A binder for this site on 4-oxalocrotonate tautomerase from Oceanospirillaceae faces a chemically mixed surface. Charged side chains lie beside small nonpolar patches, and glycine- and proline-containing loops expose stretches of backbone. The problem is to cover this surface while compensating its polar groups for the water they lose.

Target sequence: MPVVMFELPDTEAVRAGRRELTTRACVLFAEVLEAPVERIRAYVRRYDLEDAAAGGVWMADGGPDGPFYQFFVLGDRPASHVQALHRGFTDLLVDVLGYAPGSIRGVCSRINPADWGIAGVTADIARKSEQAARAGQN

The starting design is a 73-residue minibinder: NKYEGLTKEEMKAELRKLHKENFVEAVNYLTDKLKRELKEAKSDKDRAQAVKDFKRDVKHAEVNLNEQMKRLE

Folding the sequences together gives this model.
């Protein structure tokens, strides 16, 4: 159940680019994970310039933007997928919003399937039910 | 602290320098991306699209720089 959140300043550029950023992020995620795009969620959370600082300087005072992303994947994803996602989300932020690559930070959170809820059921339980149903068809 | 002891005008000058350096970094990244895409392109259509994307993406970097500079006026 892949999710990415972009923490970005509330600027005209972010408001203008958020549709492209989130829709392309869904496509990128689906391509790298070889997963249906319908499973992907991408969000932009805009912070007020008065609520943020980067490099020790308040953004409302002209401090640098602090573009940040966090994405969540189930814990069994290979490191190569995680690295491709870090590269891809960085590329998207540069392409769509014009940030310097060196200004971008992000983290991957690997989630145990027992800790990920889907429709009120944990992903580990949903996987076992699917595996049992498939095995019983023989 | 790079900004400690600076006047407000000196701090703004350092921040403008930082924003310009970030703009150059973004454009260098986009230029390197364009070079790779042109080298790997299989058709004139792919090459034209790569150039179009580069121009659009550089414009995003320009807009970002202009907004940052506005905050320092």
């Amino acid at each position: 159940m892949p999710v990415v959140m972009f923490e970005l300043p509330d600027t005209e550029a972010v408001r203008a680019g958020r549709r492209e950023l989130t829709t392309r992020a869904c496509v990128l995620f689906a391509e790298v994970l070889e997963a249906p795009v319908e499973r992907i969620r991408a969000y932009v959370r805009r912070y007020d310039l008065e609520d943020a600082a980067a490099g020790g300087v308040w953004m409302a005072d002209g401090g640098p933007d602090g573009p940040f992303y966090q994405f969540f994947v189930l814990g069994d994803r290979p490191a190569s997928h995680v690295q491709a996602l870090h590269r891809g989300f960085t590329d998207l932020l540069v392409d769509v919003l014009g940030y310097a690559p060196g200004s971008i930070r992000g983290v991957c959170s690997r989630i145990n399937p027992a800790d990920w809820g889907i429709a009120g059921v944990t992903a580990d339980i949903a996987r076992k039910s699917e595996q049992a149903a498939r095995a019983g068809q023989n | 602290n790079k900004y400690e002891g600076l006047t407000k005008e000196e701090m703004k000058a350092e921040l403008r320098k930082l924003h310009k350096e970030n703009f150059v970094e973004a454009v260098n990244y986009l230029t390197d991306k364009l070079k790779r895409e042109l080298k790997e392109a299989k058709s004139d259509k792919d090459r034209a699209q790569a150039v179009k994307d580069f121009k659009r993406d550089v414009k995003h970097a320009e807009v970002n720089l202009n907004e940052q500079m506005k905050r320092l006026e």

All structures and binding effects described here, however plausible, are computed predictions rather than measurements. Each step makes one or more substitutions in the baseline, the best design so far. Target residues are labelled as such, and all others belong to the binder.

## Step 1: H19F

The H19F variant, modelled in complex with the target, is seemingly a stronger binder. In helix 1, H19 rests against target P64 and hydrogen-bonds to the backbone of target G62. F19 keeps only the proline contact. Elsewhere, L15 leaves target V57, and K33 comes near the like charge of target R24. These contacts do not explain the gain, though the position may simply suit a nonpolar side chain. H19F enters the baseline.

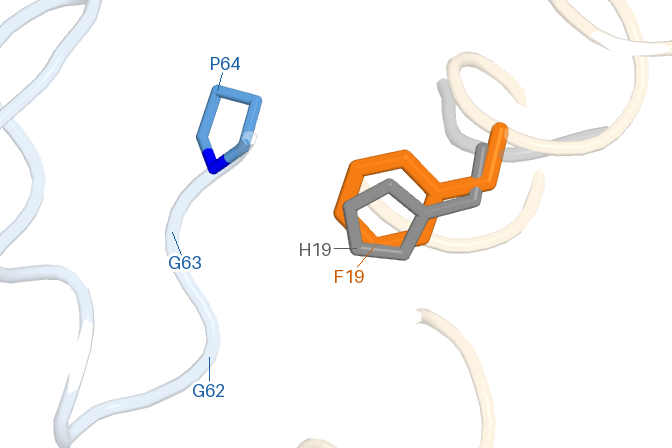
H19F beside target G62, G63 and P64, with the old side chain in gray, the new one in orange and target residues in blue. The close-ups each come from a single predicted structure, whose polar contacts are dashed; some don't hold up in repeat predictions, and the text doesn't count them.

## Step 2: N64L and Q68R

With N64L and Q68R, binding is expected to increase relative to the baseline. Both lie in helix 2. N64 contacts target G98 and Y99, whereas L64 rests on the tyrosine alone. R68 replaces a hydrogen bond to target D65 with packing and a salt bridge. A61 gains contact with target G98, and E67 loses its hydrogen bond to the target A13 backbone. Either nonpolar contact with the ring or charge pairing could help, and this step cannot separate them. Both substitutions are carried forward.

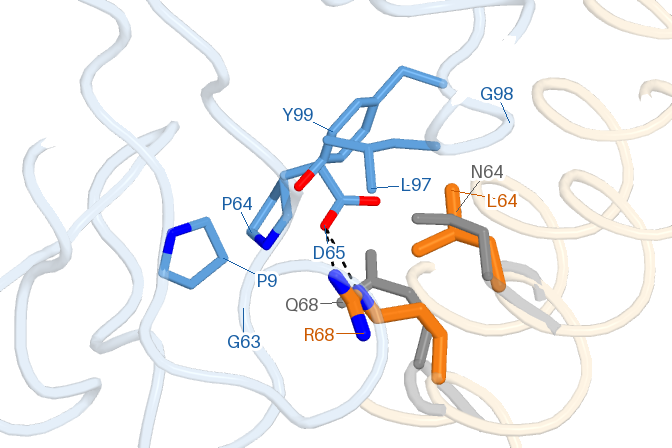
N64L and Q68R, with target residues including D65, G98 and Y99.

## Step 3: E25Q and R56L

When E25Q and R56L are put into the binder, predicted affinity falls. In helix 1, Q25 preserves the contacts of E25 with target A100 and P101 and its hydrogen bond to the target G102 backbone. In helix 2, R56 forms a salt bridge with target E20, though close to target R24, while L56 makes no lasting contact. The lost bridge is a plausible cause, but neither substitution is tested alone. The baseline stands.

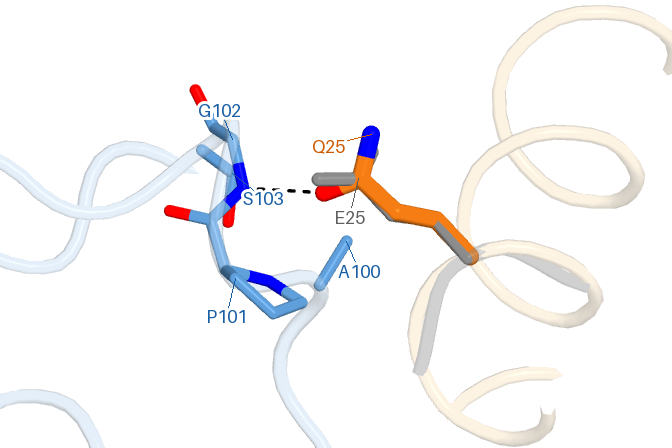
E25Q beside target A100, P101, G102 and S103.

## Step 4: R68Q

The modelled R68Q variant is seemingly no different as a binder. Restoring glutamine trades the salt bridge and packing at target D65 for a hydrogen bond. E67 re-engages target A13, while A61 loses target G98 and R71 loses target L49. Because L64 remains, this reversion suggests that N64L supplies most of the gain in step 2. The baseline keeps R68.

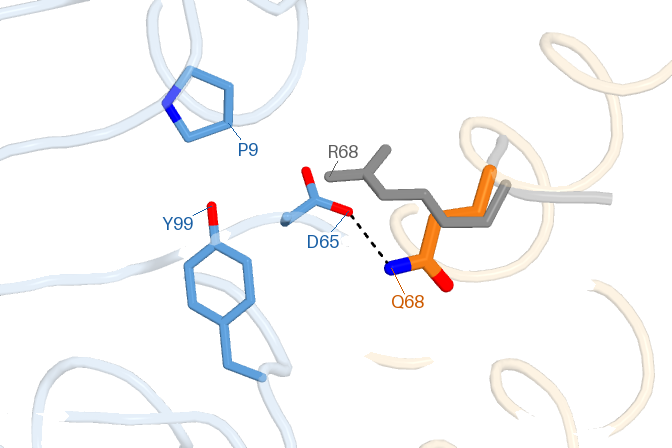
R68Q with target P9, D65 and Y99.

## Step 5: L64M and R71I

Once L64M and R71I are introduced, binding is expected to decrease. M64 reaches target L97 and G98 as well as Y99. Late in helix 2, R71 lies against target L49 and G62, but I71 only grazes that region. E67 gains target A13, while H60 and A61 lose target L97 and G98, respectively. The shorter reach of isoleucine or the flexibility of methionine could be responsible. Neither is kept.

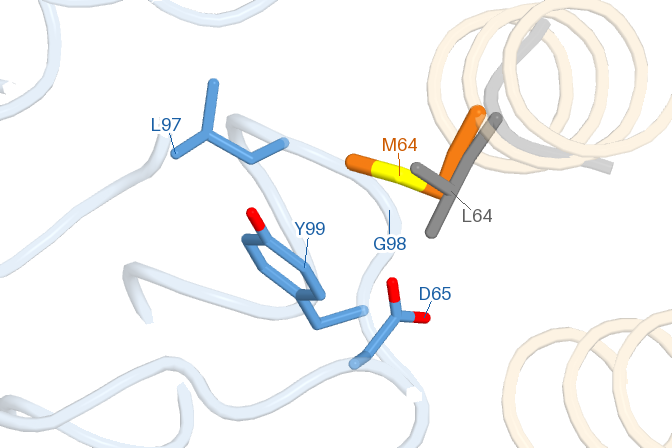
L64M among target D65, L97, G98 and Y99.

## Step 6: A61I

With A61I in the binder, predicted affinity falls sharply. A61, in helix 2, sits against target G98, and the variant yields no reliable bound arrangement from which to read new contacts. Alanine against glycine allows backbones to approach closely, so a bulky, branched side chain probably does not fit. A61 is retained.

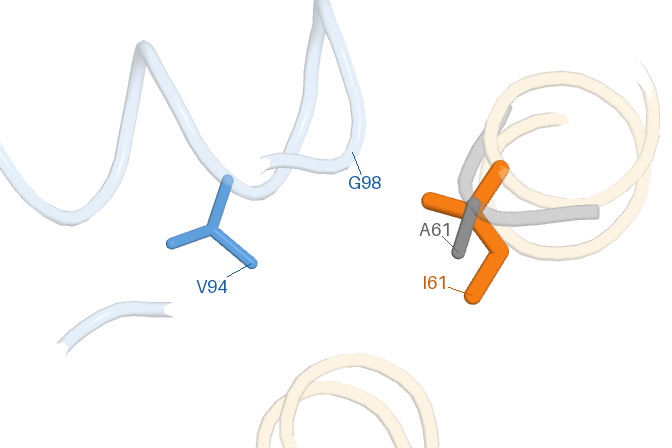
A61I near target V94 and G98.

## Step 7: L18A

Modelled with the target, the L18A variant appears to bind about as well as the baseline. L18, in helix 1, touches target P64, whereas A18 has no persistent partner on the target. That leucine contact seems to contribute little, perhaps because F19 also covers the proline. The baseline is unchanged.

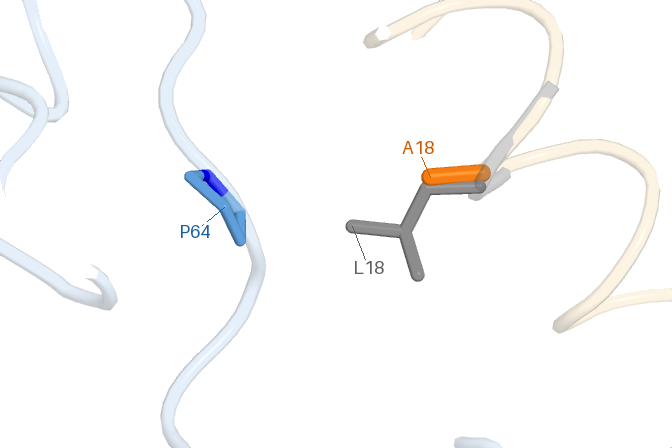
L18A next to target P64.

## Step 8: D57Y

For the D57Y variant, binding is expected to increase. In helix 2, D57 presses against target D95, bringing negative charges together. Y57 keeps that packing and adds a hydrogen bond to target R24, although M11 loses target V57 and H60 loses target L97. Relief of repulsion and the new hydrogen bond probably outweigh those losses. D57Y joins the baseline.

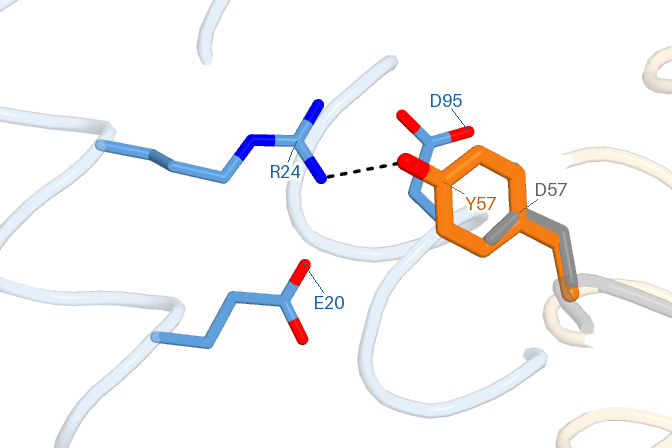
D57Y with target E20, R24 and D95.

## Step 9: L64I

When L64I is introduced, predicted affinity falls. L64 contacts target Y99, while I64 settles against target G98 instead. The isomers are similarly hydrophobic, so shape is the likely cause: branching next to the backbone seems to keep isoleucine from meeting the aromatic ring. L64 stays.

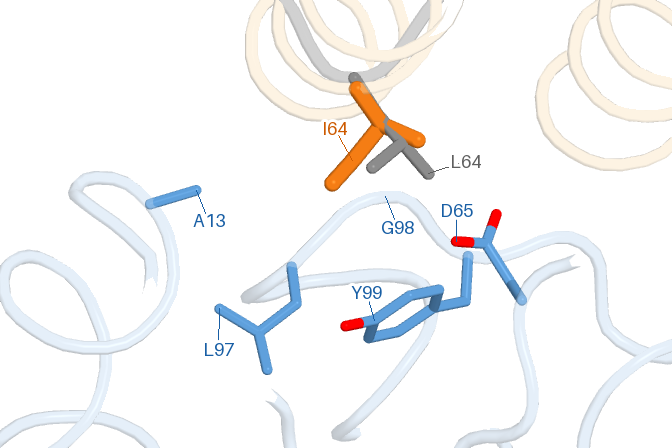
L64I, with target residues including L97, G98 and Y99.

## Step 10: E25R and L72M

The variant carrying E25R and L72M is seemingly a weaker binder in the modelled complex. R25 only brushes target A100 and P101, where E25 packs, and lacks the hydrogen bond to the target G102 backbone. At the end of helix 2, M72 makes only slight contact with target G62, on which L72 rests. M11 regains target V57. Both substituted sites loosen, so either could account for the loss, and neither change is kept.

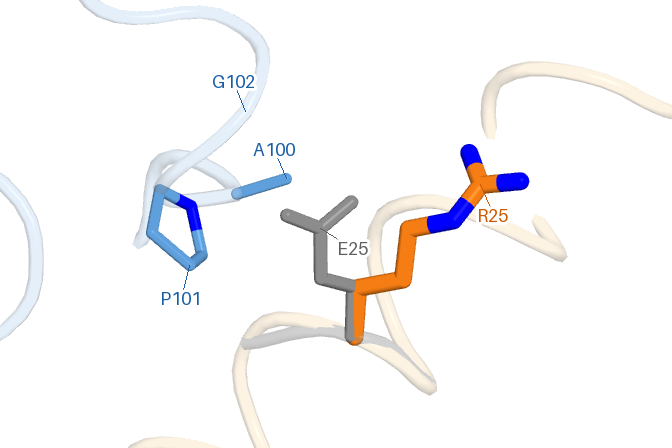
E25R beside target A100, P101 and G102.

## Step 11: L72Y

With L72Y, binding is expected to decrease relative to the baseline. Y72 keeps the contact with target G62 and adds a hydrogen bond to its backbone. Y3 gains target P64, but R71 loses target L49. The contacts do not clearly explain the decline, and they show that an added hydrogen bond need not improve a design. L72 is retained.

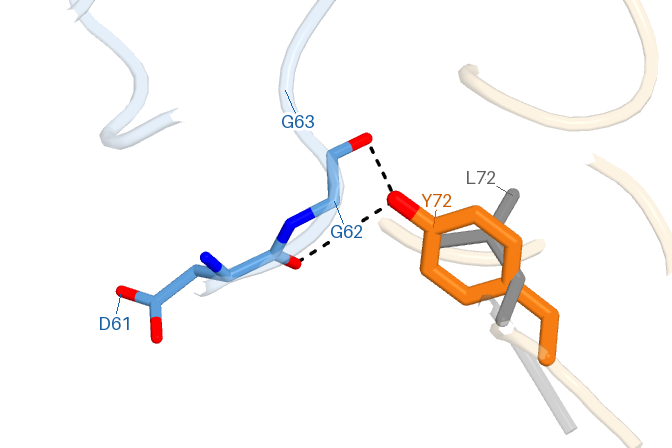
L72Y near target D61, G62 and G63.

## Step 12: F19I

When F19I is put into the binder, predicted affinity holds. I19 gives up the contact of F19 with target P64 and forms no stable replacement. E67 and R68 gain hydrogen bonds to the backbones of target A13 and G62, respectively, though E67 also nears the like charge of target E12. Nonpolar character may matter more here than the proline contact, or the new bonds may compensate. The baseline keeps F19.

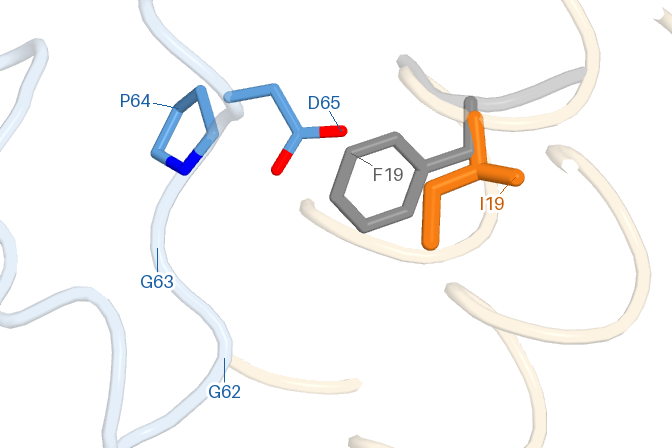
F19I alongside target G62, G63, P64 and D65.

## Step 13: K33R

In the modelled complex, the K33R variant seems no different as a binder. K33, in helix 1, forms a salt bridge with target D95 near the positive target R24. R33 bridges to target D91 as well as D95 and avoids that like charge. The apparent improvement brings no clear benefit, possibly because water competes for these charged groups. K33 remains.

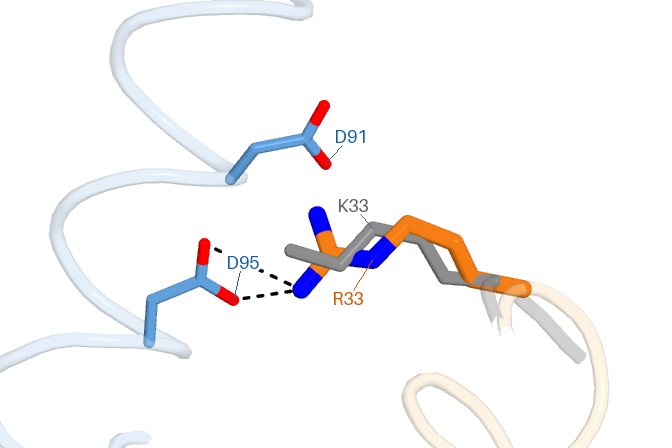
K33R with target D91 and D95.

## Step 14: Y57P and R68Q

Once Y57P and R68Q are combined, binding is expected to decrease. P57 still touches target D95 but loses the hydrogen bond to target R24, and Q68 scarcely reaches target D65, the salt-bridge partner of R68. Among other shifts, K33 loses its bridge to target D95 and R71 leaves target L49, while H60 regains target L97. R68Q is neutral on an earlier baseline, which points to proline, a residue that can also distort helices. Neither substitution is kept.

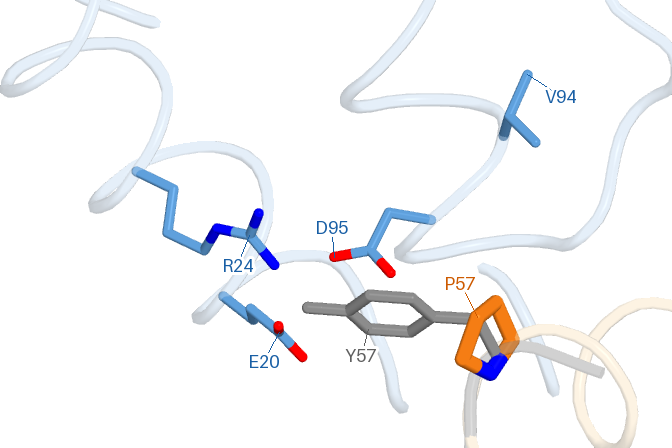
Y57P among target E20, R24, V94 and D95.

## Step 15: F19Q and L30R

With F19Q and L30R in the binder, predicted affinity falls steeply. Q19 only skims target G62 and P64, losing the packing of F19 on the proline. Further along helix 1, R30 exchanges the contact of L30 with target V94 for a salt bridge to target D95. Y57 gains target V94 but loses its hydrogen bond to target R24, and L15 leaves target G63. Making nonpolar positions polar is probably costly, although the share of each is unknown. The baseline stands.

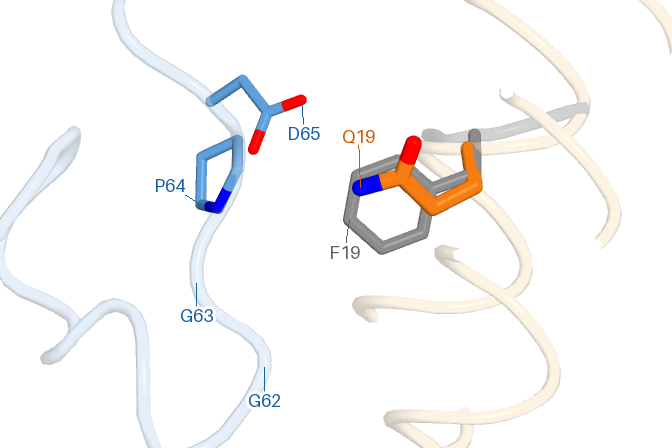
F19Q beside target G62, G63, P64 and D65.

## Step 16: A26Y

The A26Y variant, modelled with the target, is seemingly a far weaker binder. A26, in helix 1, lightly touches target V94 and the target loop from G98 to P101. The variant cannot be placed on the target with confidence, so its contacts are unknown. The space around this alanine is probably too small for a tyrosine ring, and A26 is retained.

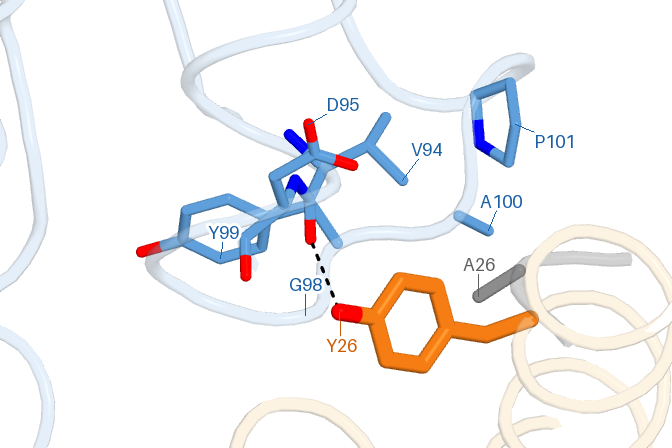
A26Y, with target residues including V94, G98, A100 and P101.

## The resulting design

The best design is the baseline set in step 8, carrying H19F, D57Y, N64L and Q68R. It is predicted to bind far better than the starting design, and its interface is modelled with confidence.

Final sequence: NKYEGLTKEEMKAELRKLFKENFVEAVNYLTDKLKRELKEAKSDKDRAQAVKDFKRYVKHAEVLLNERMKRLE

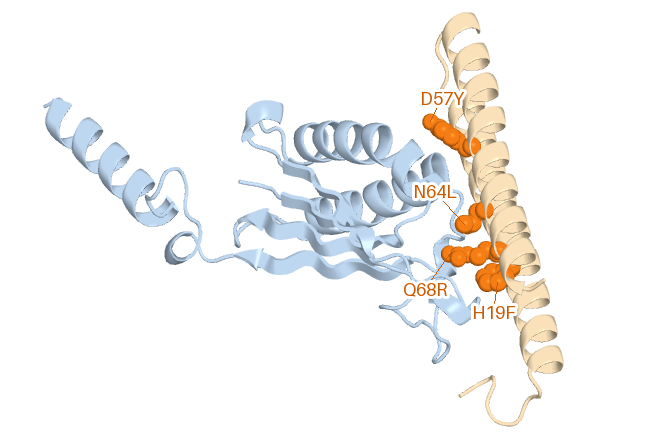
The whole final complex, with the target in pale blue, the binder in pale orange and side chains that differ from the start as orange spheres.

## What the predictions favor

The predictions favor leucine at binder position 64 against target Y99, and a nonpolar residue, phenylalanine or isoleucine, at position 19 near target P64. At position 57 they favor tyrosine, which lies against target D95 without repelling it and hydrogen-bonds to target R24. Positions 26 and 61, near target G98, appear to need small side chains.

Paired substitutions give more tentative support for E25 at the target G102 backbone, L30 on target V94, R56 opposite target E20 and R71 on target L49. Leucine is preferred to tyrosine at position 72. Y29 and H60 supply packing and hydrogen bonds along target D91 to V96, but their importance is untested. Position 18 tolerates alanine, 33 arginine and 68 glutamine.

The changes to avoid are bulk at 26 or 61, aspartate or proline at 57, isoleucine at 64, and polar residues at 19 and 30 together. Overall, the predictions favor close nonpolar fit and a neutral partner at position 57 for target D95, while an extra salt bridge or hydrogen bond does not reliably help.